# Side-chain requirements of a minibinder against a PhiE125 gp8 family phage protein

The target was a PhiE125 gp8 family phage protein from Alphaproteobacteria.

Target sequence: MHITRTPLSTDAPFILDDVKLHTRVSFDDDDEALAVMAWAAAREIEQHCALALMTQIITVTTSEWGRRVSLPIGPLDVAALDDHPITVQTREADGSLVSWPQDWFVDMGRFPVLYLPDRQFMDGKALVVSYPAGFGVTVEAIPEDLQLAIMDQAAAFYDQRGAEDGKQGLSLAASRIAARHRRVAVA

Starting minibinder: MSIMEVIKEAFERYARKRAFTKSNAKKMKKRIKELEKDLLKEGFKVYEKASKKKLRKRAKKVLKYLRKTYDEFFTDFVESLLRWGIHNAQ

The two are predicted to dock like this:
């Protein structure tokens, strides 16, 4: 499965002034470094949770697909569908994309599922799905605990700037928040 | 909100969205009307307003009935409407 994330804007999934207050670092000289670390924190959380924080276009290409396709990044941004409709296509032998001609829908849960009820066996064709995922277009749309996780993780990166071995992964606080938002395997 | 208000409101928001109109929106609206009549006939409390917690319990009962009575595609569609609509209920 090949996955791409295409941002809708350059807007950050954090407010730098809030990050500065959280880290108790107020020097303007560090603004660029702190912003880089907050971006790194946001990316870490997005990867760890399989989420889009700010709404972005997710494109999924898979050669193995059936009647139900678990989409890898959530949540589906329903408000964005007016401007960025879901596309469901197959890649043909000549490399062109053809819209899937049968009925389908996408489950609007936190981790969306594409349903293809009329899916028959489809040899050799890749499925290409494009959809908007994210909490919205402003930082305030992001759940408050994830906002805190971004800031806490940015602070952890900032504190580790001078560390010789530099520890990786999420801080304990960010990890606990991320666990509440991760995709869980069906038990 | 009631179970039917949740379903109908979620559907109306999707009828304006291109992502769900690959299905015939008029066809799906008709199927929802038929479901409403069927649930009422079967004795479901489809118009009674309830809390989110109570709506989730009622939705489970409705979906159990749909899985026995309706095709998988329509059942999955209604489940999606219920999940989203209850989450966003006031």
């Amino acid at each position: 499965m090949h996955i791409t994330r295409t941002p809708l804007s350059t807007d950050a999934p954090f407010i730098l002034d809030d990050v500065k207050l959280h880290t108790r670092v107020s020097f303007d000289d560090d603004d660029e470094a702190l912003a880089v670390m907050a971006w790194a924190a946001a990316r870490e959380i997005e990867q760890h949770c399989a989420l889009a924080l700010m709404t972005q276009i997710i494109t999924v290409t898979t050669s193995e697909w059936g009647r139900r396709v678990s989409l890898p990044i959530g949540p589906l941004d329903v408000a964005a569908l007016d401007d960025h409709p879901i596309t469901v296509q197959t890649r043909e032998a000549d490399g062109s994309l053809v819209s899937w001609p049968q009925d389908w829908f996408v489950d609007m849960g936190r981790f969306p599922v594409l349903y293809l009820p009329d899916r028959q066996f489809m040899d050799g064709k890749a499925l290409v799905v494009s959809y908007p995922a994210g909490f919205g277009v402003t930082v305030e749309a992001i759940p408050e605990d994830l906002q805190l996780a971004i800031m806490d993780q940015a602070a952890a990166f900032y504190d580790q700037r001078g560390a010789e071995d530099g520890k990786q992964g999420l801080s304990l606080a960010a990890s606990r928040i991320a666990a509440r938002h991760r995709r869980v395997a069906v038990a | 909100m009631s179970i039917m208000e949740v379903i109908k409101e979620a559907f109306e928001r999707y009828a304006r969205k291109r992502a769900f109109t690959k299905s015939n929106a008029k066809k799906m609206k008709k199927r929802i009307k038929e479901l409403e009549k069927d649930l009422l006939k079967e004795g479901f409390k489809v118009y009674e307003k309830a809390s989110k917690k109570k709506l989730r319990k009622r939705a489970k009962k409705v979906l159990k009935y749909l899985r026995k009575t309706y095709d998988e595609f329509f059942t999955d569609f209604v489940e999606s409407l219920l999940r989203w609509g209850i989450h966003n209920a006031q």

All structures and outcomes reported here were computed predictions, and no affinity was measured.

## The binder's loop and helices around target Phe105

Round 1 mutated binder phenylalanine 20 to methionine in the loop, and phenylalanine 73 to tyrosine and aspartate 76 to asparagine in helix 4. Both phenylalanines had rested on target Phe105, the second also on Pro117, while the aspartate had met target Arg68 and Tyr115. The variant was predicted to be an improved binder and became the incumbent.

Binder Met20 retained target Phe105, Tyr73 added target Tyr115, and the loop formed backbone hydrogen bonds with target Trp104 and Val106. These gains may have outweighed the loss of salt bridges to target Arg68, although no single mutation could be credited.

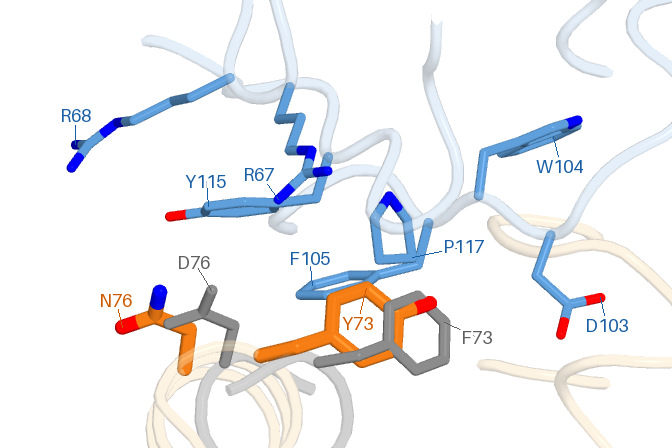
Phenylalanine 73 to tyrosine and aspartate 76 to asparagine, with old side chains gray, new ones orange, and target residues including Arg68, Phe105 and Tyr115 blue. Here and below, any dashes link polar atoms that lie close in one sampled model; some don't hold up in repeat predictions, and the text doesn't count them.

Round 2 changed lysine 17 to valine, tyrosine 73 to glycine and phenylalanine 77 to tyrosine. The lysine, in helix 1, had touched target Val78 and Leu81 and paired with Asp82; both rings had contacted target Phe105. The complex was predicted to bind far less tightly than the incumbent. No reliable pose emerged, perhaps because glycine removed packing and loosened helix 4.

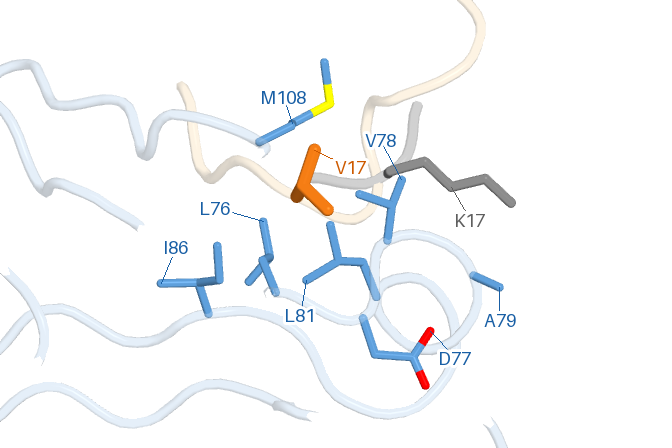
Lysine 17 to valine, overlaid on the earlier pose near target Val78 and Leu81.

Round 3 combined tyrosine 14 to alanine, arginine 18 to glutamate and phenylalanine 77 to glutamate. The tyrosine had engaged target Val106 and Met108, the arginine had grazed target Pro85, Ile86 and Trp104, and the phenylalanine had met target Phe105. In the model, the variant performed far worse than the incumbent. It could not be placed confidently, possibly because of lost packing or new charge beside a nonpolar surface.

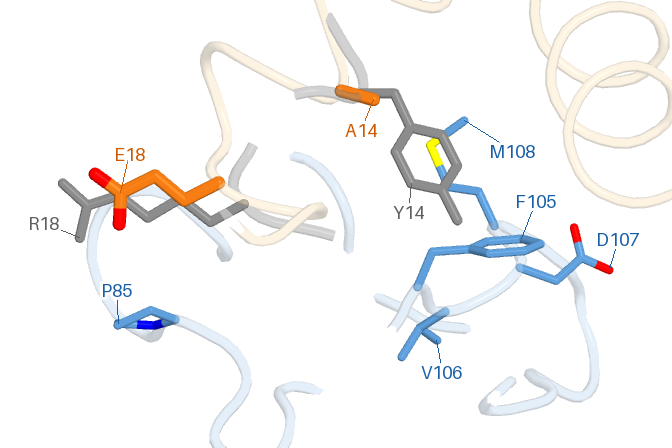
Tyrosine 14 to alanine and arginine 18 to glutamate, overlaid on the earlier pose near target Pro85 and Met108.

Round 4 changed threonine 21 to serine, where the loop had hydrogen-bonded to target Asp103 and paired backbones with Trp104. The variant was predicted to rank far above the incumbent and replaced it.

Serine exchanged the bond to target Asp103 for another to the Trp104 backbone. Binder Tyr73 also reached that backbone and target Leu116, while binder Glu72 paired with target Arg67. Removing a methyl group may have let the loop and helix settle differently.

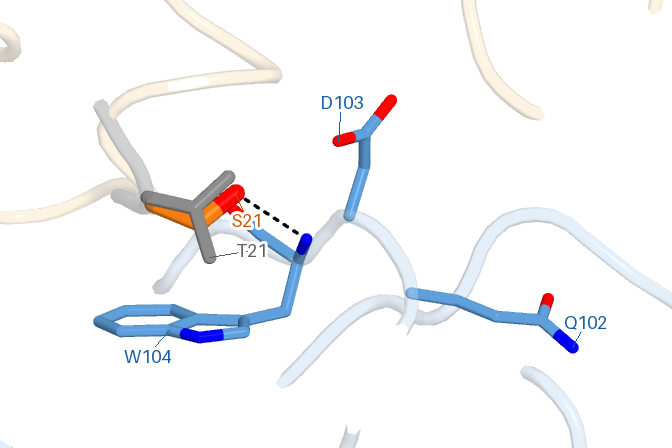
Threonine 21 to serine beside target Gln102, Asp103 and Trp104.

## Contacts around target Met108

Round 5 introduced tyrosine 14 to isoleucine, arginine 16 to lysine and tyrosine 73 to valine. The first tyrosine had engaged target Met108, the arginine had brushed target Asp82, and the second tyrosine had covered target Phe105 and Tyr115 through Pro117. Affinity was expected to fall sharply. The pose was uncertain, but short branched side chains probably could not replace the rings' reach or hydrogen bonds.

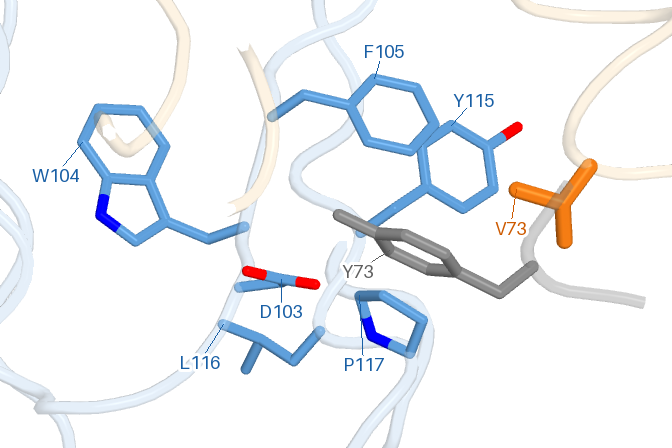
Tyrosine 73 to valine near target Phe105, Tyr115 and Pro117.

Round 6 mutated tryptophan 84 to tyrosine, where helix 4 had leaned on target Met108. The computed outcome against the incumbent was a large loss. Tyrosine still touched target Met108 and added Val78, but binder Lys17, Glu72 and Tyr73 lost contacts with target Val78, Arg67 and Trp104, respectively. The smaller ring may have shifted the binder's seating.

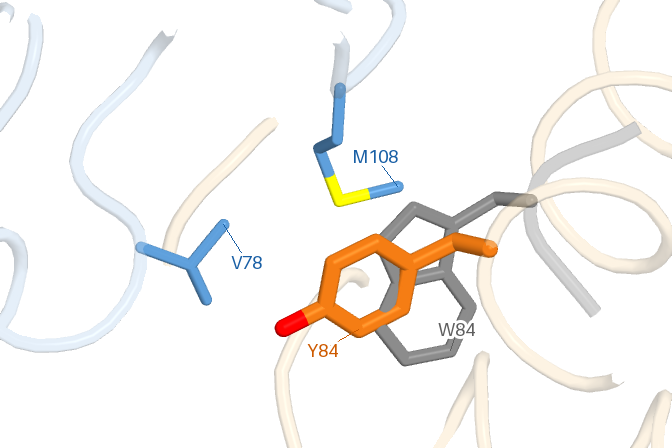
Tryptophan 84 to tyrosine beside target Val78 and Met108.

Round 7 changed tryptophan 84 to threonine at the same contact with target Met108. The variant behaved in the model as a severely compromised binder. Threonine scarcely reached the methionine, and the distant bonds to target Arg67 and Trp104 again disappeared. Both replacements suggested that the broad indole helped position helix 4.

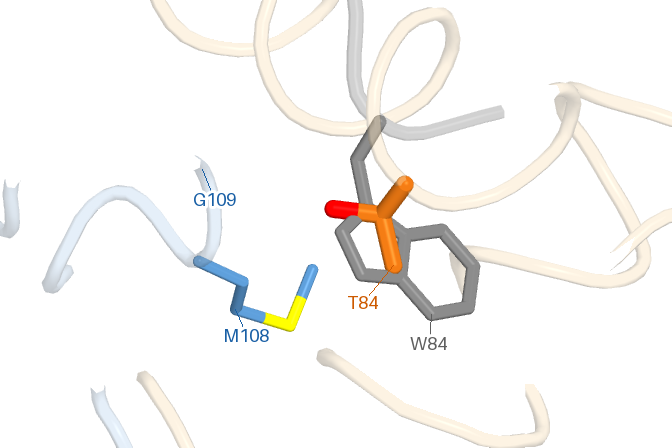
Tryptophan 84 to threonine beside target Met108 and Gly109.

## The target's aromatic patch and its charged borders

Round 8 combined lysine 27 to methionine, glutamate 72 to methionine and tyrosine 73 to isoleucine. The charged residues had paired with target Asp103 and Arg67, respectively, and the tyrosine had lain across the patch around target Phe105 and Tyr115. The modelled complex bound much less tightly than the incumbent. No dependable geometry resulted, and the cost of losing the charges could not be separated from that of losing the ring.

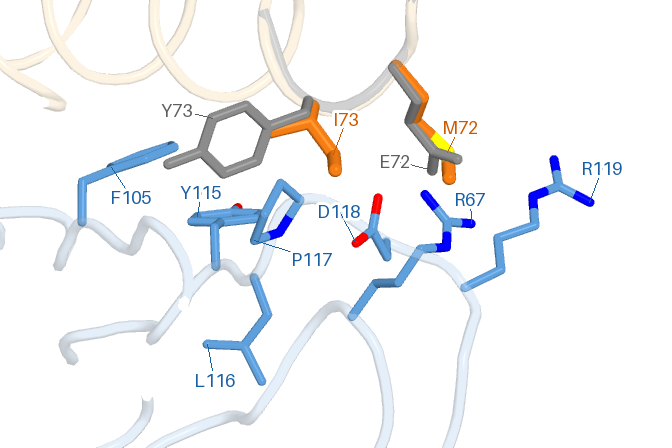
Tyrosine 73 to isoleucine and glutamate 72 to methionine, overlaid on the earlier pose near target Arg67 and Tyr115.

Round 9 mutated methionine 20 to glutamate, where the loop had rested on target Phe105. The variant was predicted to perform far worse than the incumbent. Its placement was unresolved. Since both phenylalanine and methionine had fitted here, the likely cause was the cost of stripping water from a carboxylate against a nonpolar ring.

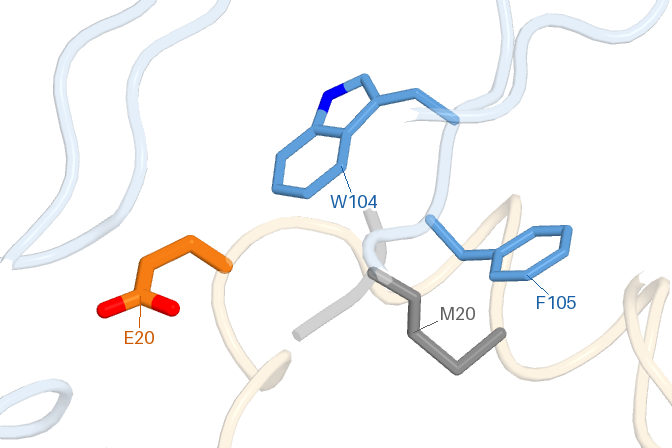
Methionine 20 to glutamate, overlaid on the earlier pose near target Trp104 and Phe105.

Round 10 changed tyrosine 14 to histidine, tyrosine 73 to glutamine and glutamate 79 to tryptophan. The tyrosines had held target Met108 and the aromatic patch, respectively, while the glutamate had skimmed target Ala187. The prediction ranked this binder far below the incumbent.

Histidine touched target Val78 instead, glutamine kept only target Tyr115, and tryptophan found no stable partner. Binder Asn24 and Met28 moved onto target Phe105, apparently without compensating for the lost contacts.

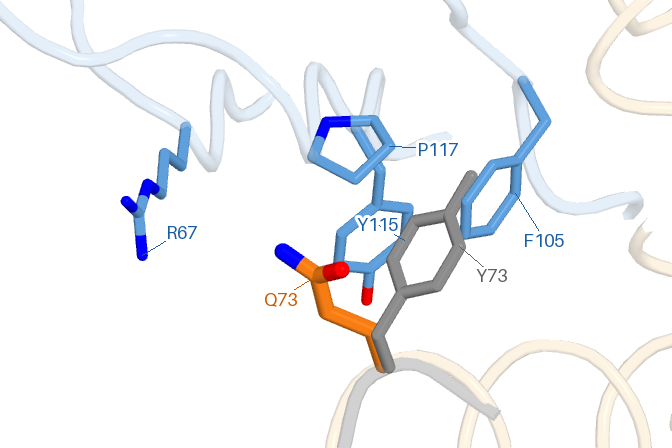
Tyrosine 73 to glutamine near target Phe105 and Tyr115, with the old binder overlaid on the new pose.

Round 11 introduced lysine 27 to glutamate, tyrosine 73 to leucine and phenylalanine 77 to isoleucine. The lysine, in helix 2, had paired with target Asp103, and both rings had met target Phe105. Predicted affinity decreased steeply. Without a trustworthy pose, repulsion from the aspartate and poorer packing remained only plausible explanations.

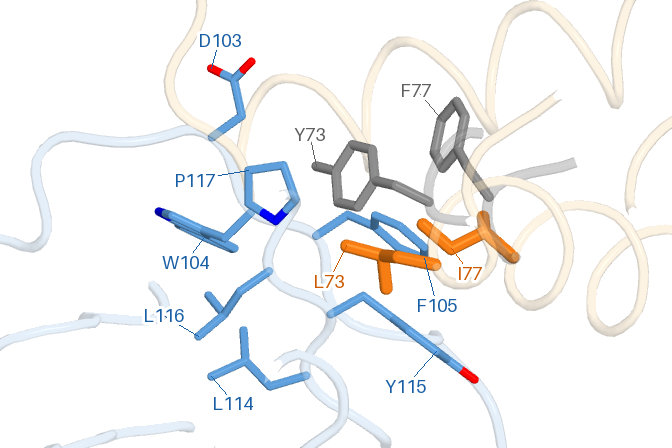
Tyrosine 73 to leucine and phenylalanine 77 to isoleucine, overlaid on the earlier pose near target Phe105 and Tyr115.

Round 12 combined arginine 13 to proline, phenylalanine 77 to tryptophan and arginine 83 to lysine. The first arginine had grazed target Met108, the phenylalanine had touched target Phe105, and the second arginine had bonded to target Asp107 and the Ala187 backbone. Relative to the incumbent, the predicted result was a heavy loss. No clear arrangement emerged; proline may have disrupted helix 1, or tryptophan crowded the interface.

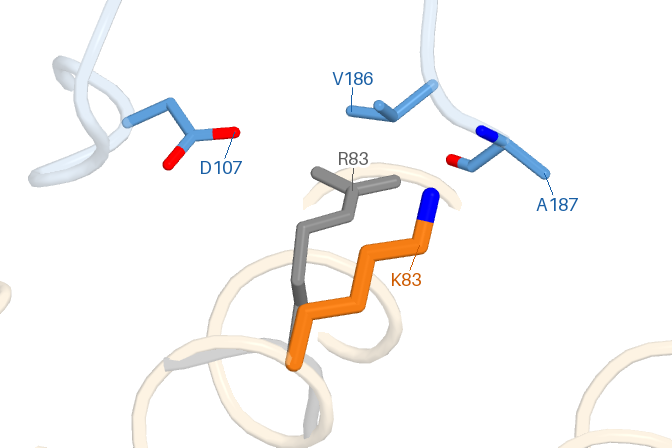
Arginine 83 to lysine, overlaid on the earlier pose near target Asp107 and Ala187.

## The target's Asp103 loop and adjoining strands

Round 13 changed arginine 13 to glutamate, arginine 18 to glycine and serine 21 to threonine. The arginines had only brushed the target, at Met108 and at Ile86 and Trp104, whereas the serine had bonded to the target's Trp104 backbone. The variant behaved as an improved binder in the prediction and became the incumbent.

Threonine regained its hydrogen bond to target Asp103, and binder Tyr14 and Ser80 added contacts with target Asp107, although binder Tyr73 lost its bond to target Trp104. The glutamate and glycine remained peripheral. Because serine had been strongly favored in round 4, either the arginine replacements supplied the gain or the preference at position 21 depended on them.

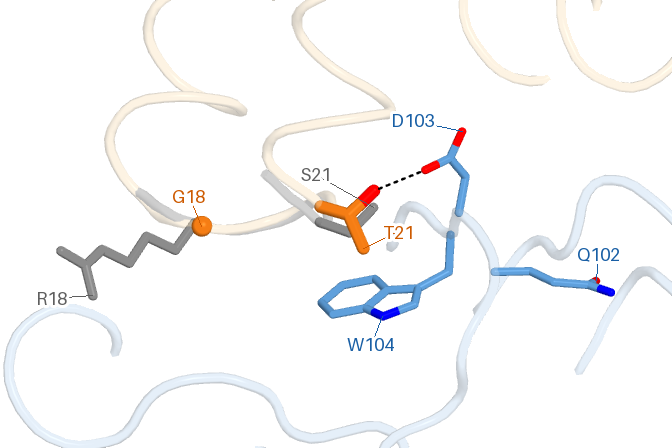
Serine 21 to threonine and arginine 18 to glycine near target Asp103 and Trp104.

Round 14 mutated phenylalanine 77 to glutamine, where helix 4 had contacted target Phe105. The complex was predicted to bind about as tightly as the incumbent, which was retained. Glutamine preserved the contact, and binder Tyr14, Ser80 and Leu81 closed in on the same target ring, perhaps making up for the missing phenyl group.

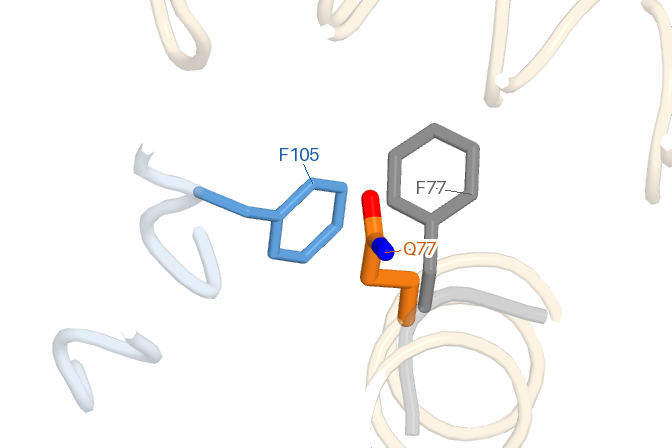
Phenylalanine 77 to glutamine beside target Phe105.

Round 15 introduced lysine 17 to glutamine, asparagine 24 to threonine and lysine 27 to asparagine. The lysines had formed salt bridges with target Asp82 and Asp103, respectively, and the asparagine had also engaged the latter. In the model, the variant performed worse than the incumbent.

Glutamine touched target Val78 and Met108, and both new helix 2 residues hydrogen-bonded to target Asp103. However, the salt bridges vanished, as did binder Thr21's bonds to target Asp103 and Trp104. The neutral contacts probably repaid only part of that cost.

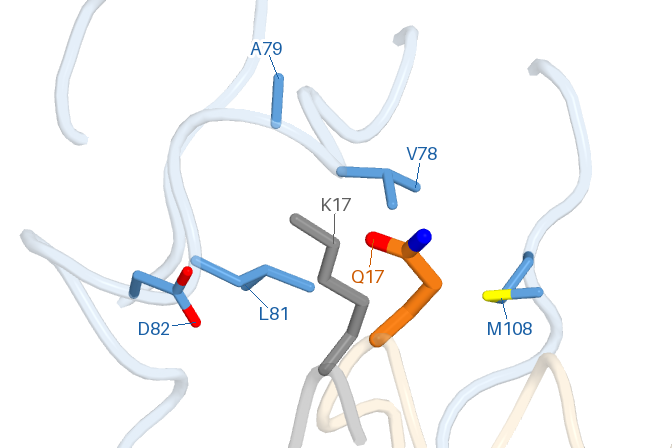
Lysine 17 to glutamine near target Val78, Asp82 and Met108.

Round 16 combined alanine 19 to phenylalanine, methionine 20 to tyrosine and phenylalanine 77 to tryptophan. The alanine had paired backbones with target Val106 and touched Met108, and the others had flanked target Phe105. The binder was expected to rank far below the incumbent. It had no convincing pose, possibly because the added bulk kept the loop off the target strand.

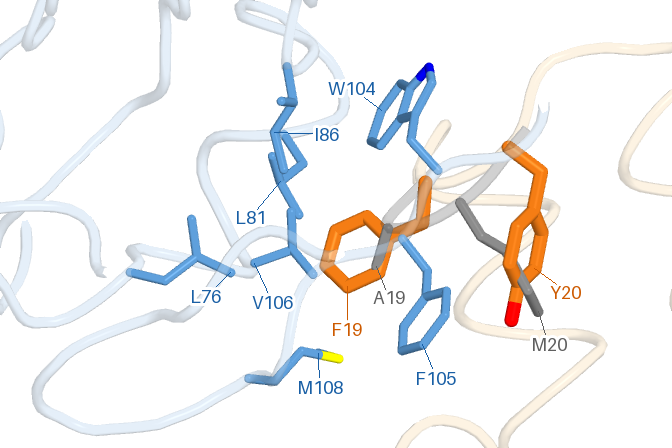
Alanine 19 to phenylalanine and methionine 20 to tyrosine, overlaid on the earlier pose near target Phe105 and Val106.

Round 17 changed only tyrosine 73 to valine, where the ring had spanned target Phe105, Tyr115, Leu116 and Pro117. Affinity was predicted to decrease greatly. Valine reached only target Pro117, and binder Glu72 lost its salt bridge to target Arg67. The side chain appeared too short to span the patch, consistent with the losses in every variant lacking a ring here.

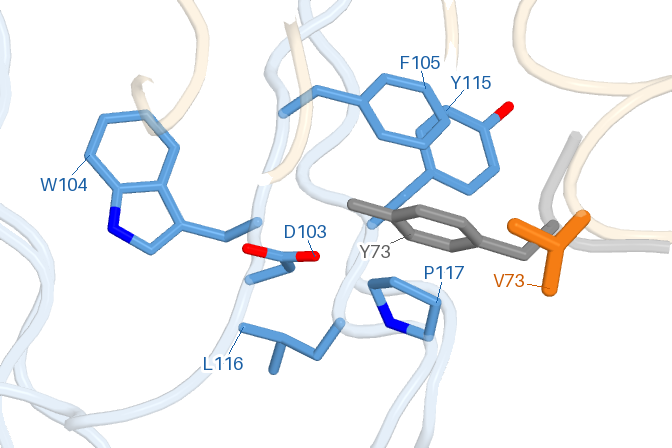
Tyrosine 73 to valine beside target Phe105, Tyr115, Leu116 and Pro117.

## The interface as a whole

The best design was the round 13 variant, which had a confidently modelled interface and was predicted to bind far better than the start. It carried arginine 13 to glutamate, arginine 18 to glycine, phenylalanine 20 to methionine, phenylalanine 73 to tyrosine and aspartate 76 to asparagine.

Final sequence: MSIMEVIKEAFEEYARKGAMTKSNAKKMKKRIKELEKDLLKEGFKVYEKASKKKLRKRAKKVLKYLRKTYDEYFTNFVESLLRWGIHNAQ

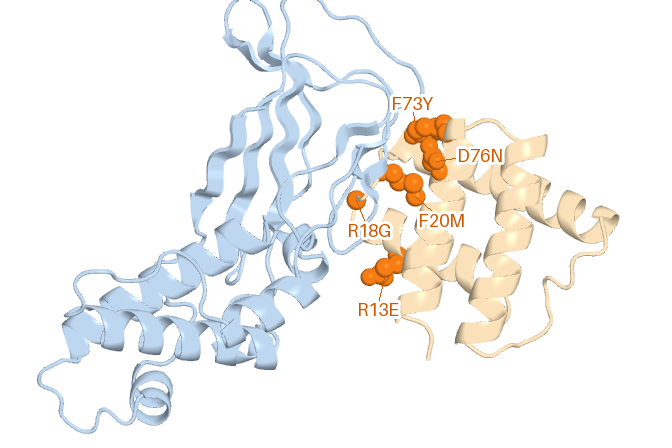
The final complex, with the target pale blue, the binder pale orange and side chains differing from the start as orange spheres.

The predictions most clearly favored nonpolar coverage of the target: an aromatic ring at binder position 73 across target Phe105, Tyr115 and Pro117, a hydrophobic side chain at 20 against target Phe105, and tryptophan at 84 on target Met108. They also favored a loop pairing backbones with target Trp104 and Val106, with alanine at binder position 19 and, depending on context, serine or threonine at 21.

Support for binder Tyr14, and for salt bridges from binder Lys17, Lys27, Glu72 and Arg83 to target Asp82, Asp103, Arg67 and Asp107, was less direct, because these residues were mutated only in combination. Binder position 77 tolerated glutamine, and the arginines at 13 and 18 were dispensable. The predictions argued against a negative charge at 20, a smaller side chain at 84 and a nonaromatic residue at 73, and more tentatively against added bulk at 19, 20 and 77 together.